# Reshaping a minibinder against RecR

A tyrosine stands out on one helix of the target, the recombination protein RecR from unclassified Spirochaetota. It shares the binding site with aliphatic side chains, several glutamates and a proline-bearing loop. The binder is a 92-residue helical minibinder. All structures and changes in binding described here are computed predictions, not measurements.

Target sequence: MFDINDLITALSKLPGIGKKSASRLTFFLLKNKDISGNLLTILSDVIINIKQCELCGQYTIKNICDLCSNEKRNKNKLCIVEEQNDMNAIEETGSFDGIYHILMGAINPLSGFGPEKLKINELKSRITKESFSEILIATNPTIEGEATFLYLKNIINSLSPSIKISKLATGIPMGGSLEYSDKLTLTKAILTKQYL

Starting binder: MSDERYDYTEEERRQIRELLRLMEELMEEINEEFRRKLREYYDEYRSKFERGQSAFEQLIYIFLLVNEIGREEKSPKASKIAKRILRLIRSM

Predicted structure:
Amino acid sequence: MFDINDLITALSKLPGIGKKSASRLTFFLLKNKDISGNLLTILSDVIINIKQCELCGQYTIKNICDLCSNEKRNKNKLCIVEEQNDMNAIEETGSFDGIYHILMGAINPLSGFGPEKLKINELKSRITKESFSEILIATNPTIEGEATFLYLKNIINSLSPSIKISKLATGIPMGGSLEYSDKLTLTKAILTKQYL
Amino acid sequence: MSDERYDYTEEERRQIRELLRLMEELMEEINEEFRRKLREYYDEYRSKFERGQSAFEQLIYIFLLVNEIGREEKSPKASKIAKRILRLIRSM
Repeated sequence: MFDINDLITALSKLPGIGKKSASRLTFFLLKNKDISGNLLTILSDVIINIKQCELCGQYTIKNICDLCSNEKRNKNKLCIVEEQNDMNAIEETGSFDGIYHILMGAINPLSGFGPEKLKINELKSRITKESFSEILIATNPTIEGEATFLYLKNIINSLSPSIKISKLATGIPMGGSLEYSDKLTLTKAILTKQYL
Repeated sequence: MSDERYDYTEEERRQIRELLRLMEELMEEINEEFRRKLREYYDEYRSKFERGQSAFEQLIYIFLLVNEIGREEKSPKASKIAKRILRLIRSM
């Protein structure tokens, strides 16, 4: 049988939720049973029924998600991302008409995430079985994302050298100021300046 | 995978020899803990290269370690060498 402290402990395991916040959430849920009852129903249904797309890895109720099965999508273009929310951000722009592959992370040896912990073997299988003409490697502009980019570029070139590989451009945000720009961002912008 | 034969081009061989030289220079400018770890990665990478085997996974681990060394070491000389190594790997 579980008590109030078990709920506090369970909630505190969520990212960004410390013990104080978990305690506040616990007592809120106890005081508001209609809210907590609805949350319990939704959480249970989502955990039971949501799975990962067999092709791209996105969360979906289907074996193959609506995006991967959409005939209007350009199946020759692949965008590789670290996480589901990265895919969602790119999709929201409306500027990409291809399909995706979600790695479920980035290479990070310090946290025990070598390449074997990511959906890279699945990616290799897709590249071998599917006919991509171009791949956008849209890993985050972090050191781990860059390491992942270099690793994936090598794999793609080895498996199918004819595939055109691209990466997201980085730079100073529109409307920003040089004075308040992050030093790494400004350094990168200077090093990759465009000649006219 | 990691044990597969790989035919290095002459340009790749030149880049790898430069990389190995820069790693040796870096080892002389860093603390013992980093030197030991960098030597381990260096030896594994060099061994695979000399055997004509793909060593790209080892190269990525070198990239991550050298970035950590460049952030943690206060020596301007070590930081400069680390940046050269990172730039070289990015171009390979």

## The binder's third and fourth helices

What do Tyr61Phe and Ile89Asn do together? They are predicted to be severely damaging, and the binder cannot be placed reliably. In the parent sequence, the best design so far, Tyr61 rests against target Pro109 and Ile89 grazes target Leu150. Either losing the hydroxyl or putting an amide beside a leucine could be responsible.

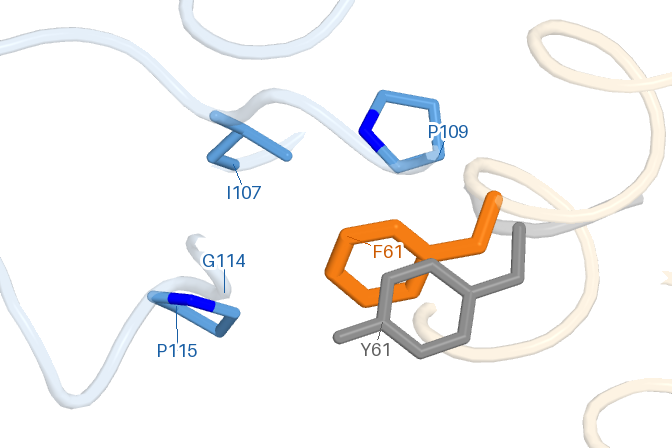
Tyr61Phe, with the old side chain gray, the new one orange, and target Ile107, Pro109, Gly114 and Pro115 blue. These views use one predicted model apiece and draw its polar contacts as dashes; some don't hold up in repeat predictions, and the text doesn't count them.

How does Phe63Lys fare with Arg90Trp? The variant ranks far lower, with no dependable bound structure. Binder Phe63 normally covers target Glu146, Ala147 and Leu150, while Arg90 forms a salt bridge with Glu146. Lysine probably suits that partly nonpolar patch poorly, and tryptophan cannot supply the bridge's positive charge.

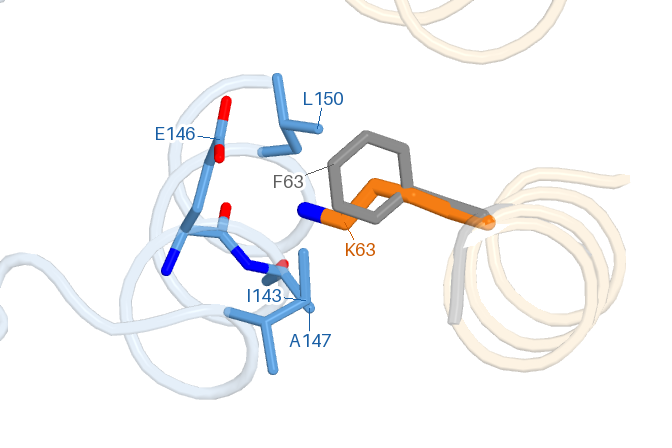
Phe63Lys, superimposed on the parent's pose, with target Ile143, Glu146, Ala147 and Leu150.

What follows from Glu57Met and Arg90Glu? This trial ranks lower. Met57 keeps the contacts with target Pro115 and Tyr151 while removing a negative charge near target Glu116. Glu90, however, replaces the salt bridge to target Glu146 with a like-charge encounter, which plausibly outweighs its new backbone hydrogen bond to target Lys153.

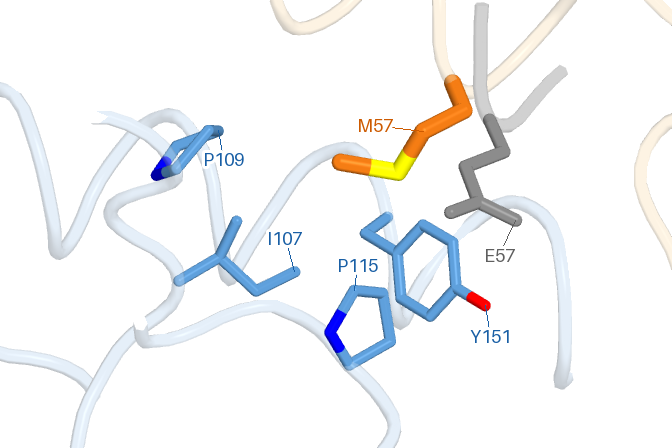
Glu57Met beside target Ile107, Pro109, Pro115 and Tyr151.

## Around the target's Pro109 and Pro115

Where do Tyr61Val and Asn67His leave the design? It ranks higher and becomes the parent sequence. The compact Val61 meets target Leu110 as well as Pro109, and binder Leu64 gains target Asn108 and Leu110. His67 lies against target Ile143, as asparagine did, while binder Glu57 loses its proximity to target Pro115 and Glu116. A closer fit to the loop may help, though neither substitution is tested alone.

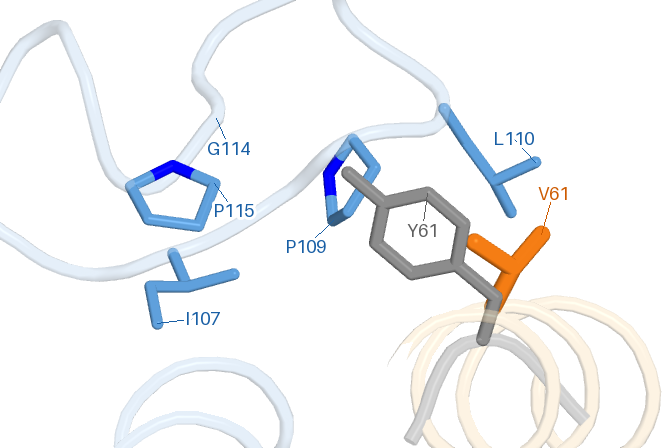
Tyr61Val among target Ile107, Pro109, Leu110 and Pro115.

What about Ser54Asn, Glu57Leu and Val61Tyr? The combination is predicted to be advantageous and is carried forward. Where Glu57 only brushed target Tyr151, Leu57 settles against both that ring and Pro115, surfaces suited to a nonpolar side chain. The restored Tyr61 keeps target Pro109 and exchanges Leu110 for Ile107, while binder loop position 54 makes no lasting contact either way. Because other substitutions accompany both swaps at 61, valine versus tyrosine remains unsettled.

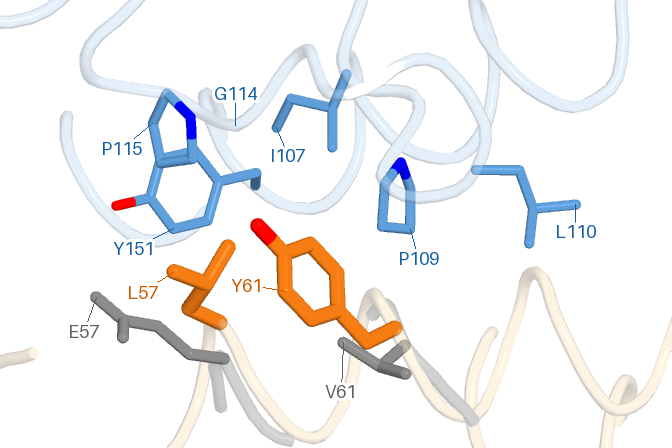
Val61Tyr and Glu57Leu with target Ile107, Pro109, Leu110, Pro115 and Tyr151.

How do Leu57Asn and His67Val compare with the parent sequence? They rank far lower, and the binding position becomes uncertain. Asparagine offers a polar amide where leucine met target Pro115 and Tyr151, and valine may be too short to replace histidine against target Ile143.

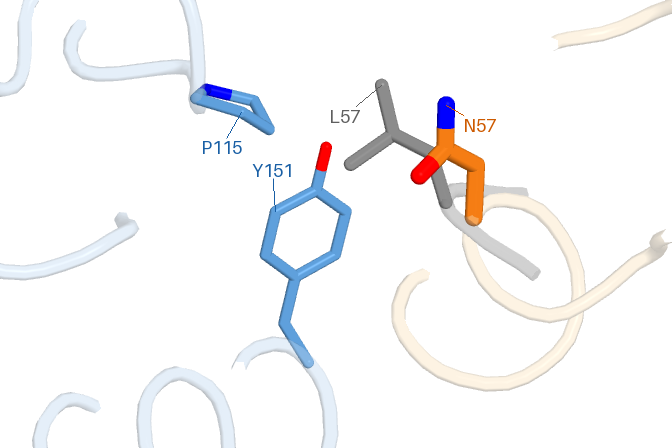
Leu57Asn next to target Pro115 and Tyr151.

What is the effect of Leu57Trp with Glu68Met? The pair is predicted to be highly damaging, and no trustworthy complex emerges. Tryptophan may be too bulky for leucine's place by target Pro115 and Tyr151. Binder Glu68 only skims target Leu110, but its replacement could also contribute.

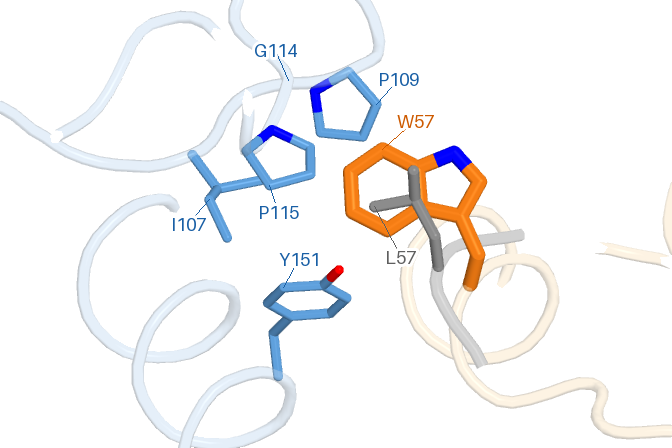
Leu57Trp with target Ile107, Pro109, Pro115 and Tyr151.

## Along the target helix from Ile143 to Asn154

What happens with Phe63Trp and Leu64Asp? The design ranks far lower and finds no convincing placement. In the parent sequence, Phe63 spans target Ile143, Glu146, Ala147 and Leu150, and Leu64 links target Pro109 with Ile143 and Ala147. Burying an aspartate in that nonpolar junction is likely costly, and the larger ring at 63 may crowd the helix.

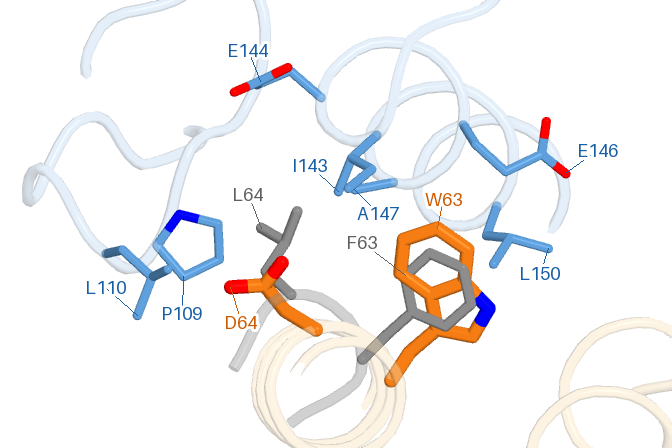
Phe63Trp and Leu64Asp with target Pro109, Ile143, Glu146, Ala147 and Leu150.

How does the binder respond to Phe56Asn and Glu68Pro? These substitutions are predicted to be very damaging, leaving the bound arrangement in doubt. The first removes a ring that lies across target Leu150, Tyr151 and Asn154. The second puts proline, a poor helix former, into the binder's third helix near target Leu110. Either could explain the drop.

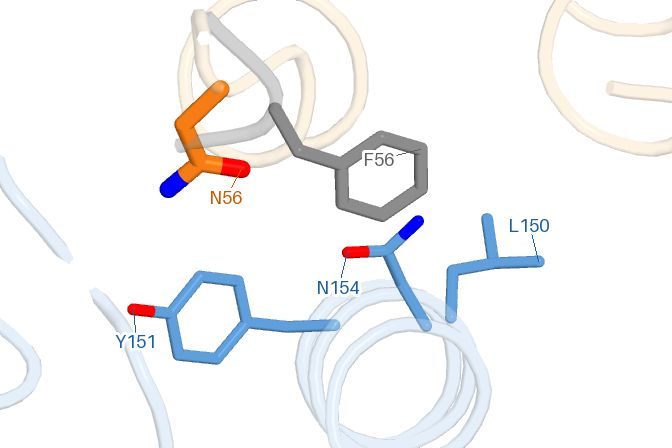
Phe56Asn, overlaid on the parent's pose, with target Leu150, Tyr151 and Asn154.

And Phe56Ala with Arg90Lys? This variant ranks lower. Ala56 still meets target Tyr151 and Asn154 but no longer reaches Leu150. Lys90 stays against target Glu146 without forming the salt bridge, suggesting that reach and geometry matter here alongside charge.

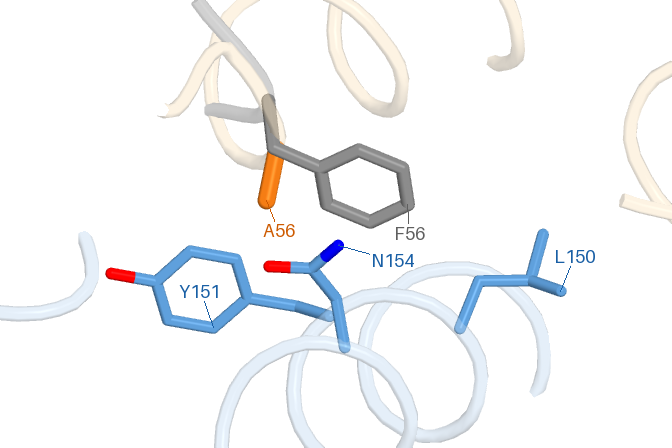
Phe56Ala facing target Leu150, Tyr151 and Asn154.

What comes of Met1Ser and Ile89Met? They are predicted to be advantageous, and both enter the parent sequence. The longer, unbranched Met89 makes firm contact with target Leu150, which isoleucine scarcely reached, while position 1 has no persistent contact. Binder Leu64 gains target Ile107, and binder Glu68 gains Leu110. Binder Ile60 and Phe63 both lose target Leu150, however, so the benefit may reflect a redistribution of contacts.

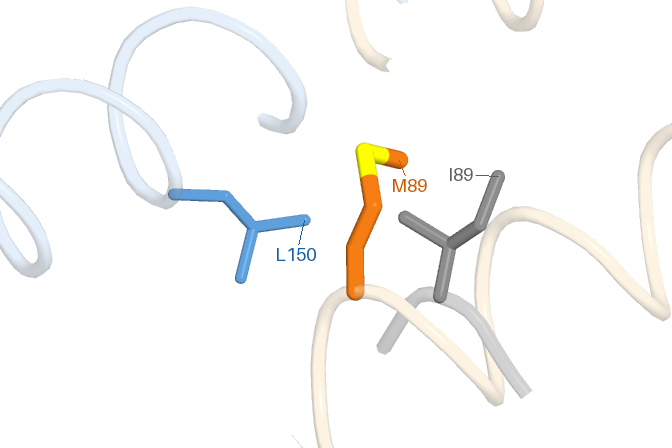
Ile89Met beside target Leu150.

## Across the target's loop and helix

How do Tyr41Trp and Ile60Val fare? Together they rank higher and are kept. From the binder's second helix, Trp41 leans on target Pro109 and Leu110, where tyrosine made only glancing contact. Val60 largely gives up isoleucine's contacts with target Ala147 and Tyr151. The broader ring seems the likelier source of the gain, but the trial does not isolate it.

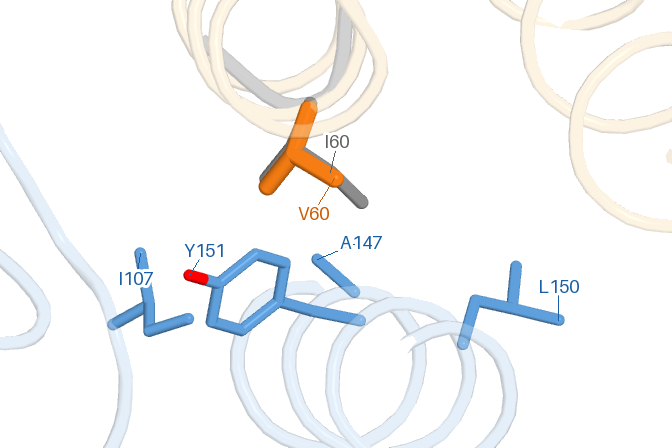
Ile60Val with target Ile107, Ala147, Leu150 and Tyr151.

What results from Ser1Met, Tyr61Asp and Val66Leu? The set is predicted to be damaging. Asp61 retains target Pro109 but loses Ile107 and Pro115, and a short, charged side chain probably matches this nonpolar surface poorly. Binder position 1 loses a faint touch on target Ser158, and position 66 has no consistent target contact before or after.

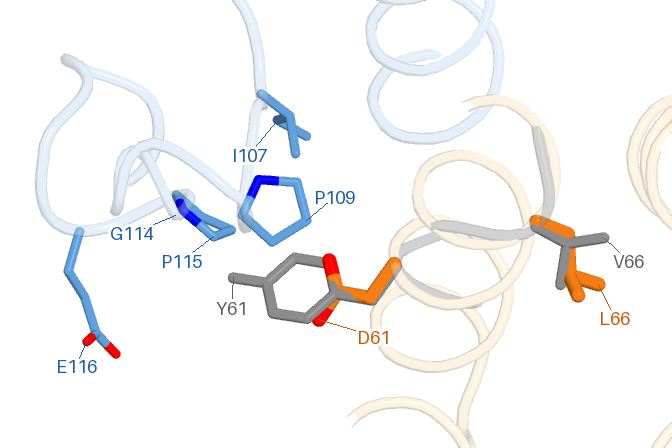
Tyr61Asp and Val66Leu with target Ile107, Pro109, Pro115 and Glu116.

Where does Tyr61Gln with Met89Tyr rank? It ranks far lower, and the binder shifts on the target. Gln61 keeps only target Pro109, while the bulkier Tyr89 still meets target Leu150. Binder Phe56 slides from Leu150 toward target Ile155 and Ser158, binder Trp41 leaves Pro109, and binder Leu57 leaves target Tyr151. Either substitution might drive this rearrangement.

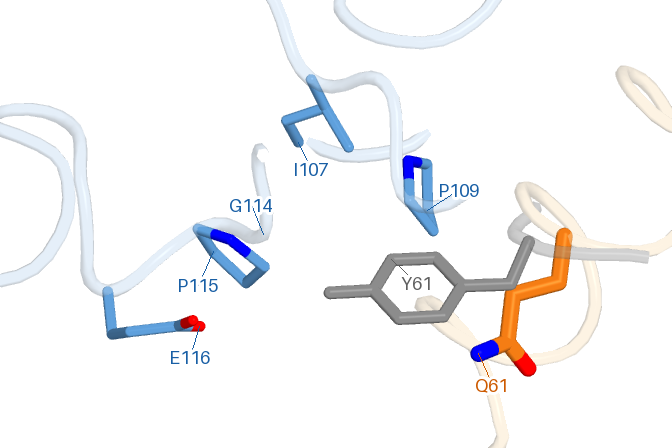
Tyr61Gln near target Ile107, Pro109, Pro115 and Glu116.

What do Leu19Ile and Phe56Met bring? They are predicted to be strongly damaging. Met56 touches target Leu150, Tyr151 and Asn154 just as phenylalanine does, and position 19, in the binder's first helix, has no stable target contact, so local contacts do not explain the result. Elsewhere, binder Asn54 and Val60 gain contacts with the target helix, but Trp41, Tyr61 and Leu64 lose target Pro109, Pro115 and Ile107, respectively, which may matter more.

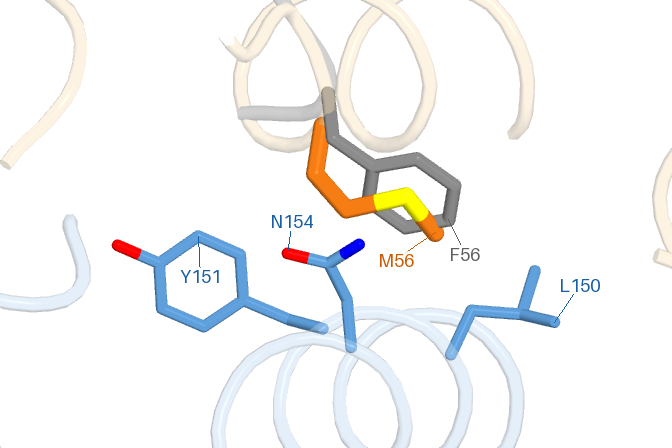
Phe56Met against target Leu150, Tyr151 and Asn154.

## The whole interface

The best design comes from the Tyr41Trp and Ile60Val trial and also carries Met1Ser, Ser54Asn, Glu57Leu, Asn67His and Ile89Met. It ranks far higher than the start, with a confidently predicted interface.

Final binder: SSDERYDYTEEERRQIRELLRLMEELMEEINEEFRRKLREWYDEYRSKFERGQNAFLQLVYIFLLVHEIGREEKSPKASKIAKRILRLMRSM

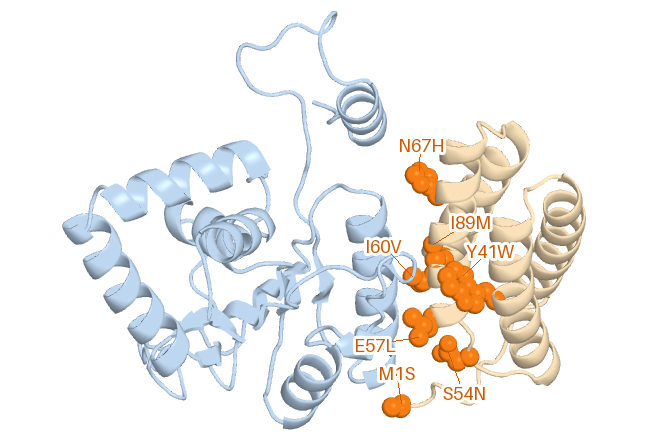
The final complex, with the target pale blue, the binder pale orange and side chains that differ from the start as orange spheres.

What does RecR want from a binder? The predictions favor a largely nonpolar face spanning its loop and helix, although each preference is inferred from combined substitutions. On the loop side, they favor binder Trp41 over target Pro109 and Leu110, and Tyr61 across target Ile107, Pro109 and Pro115, with valine a plausible alternative at 61. Medium-sized aliphatic side chains join the two regions, with binder Leu57 between target Pro115 and Tyr151, and Leu64 between the loop and target Ile143 and Ala147.

Along the helix, they favor rings at binder Phe56, Phe63 and His67, a flexible Met89 against target Leu150, and Arg90 paired with target Glu146. They disfavor designs that replace binder Phe56, put asparagine or tryptophan at 57, or put aspartate or glutamine at 61. The same holds for designs with a charge at 63 or 64, proline at 68, asparagine or tyrosine at 89, or no salt bridge from position 90.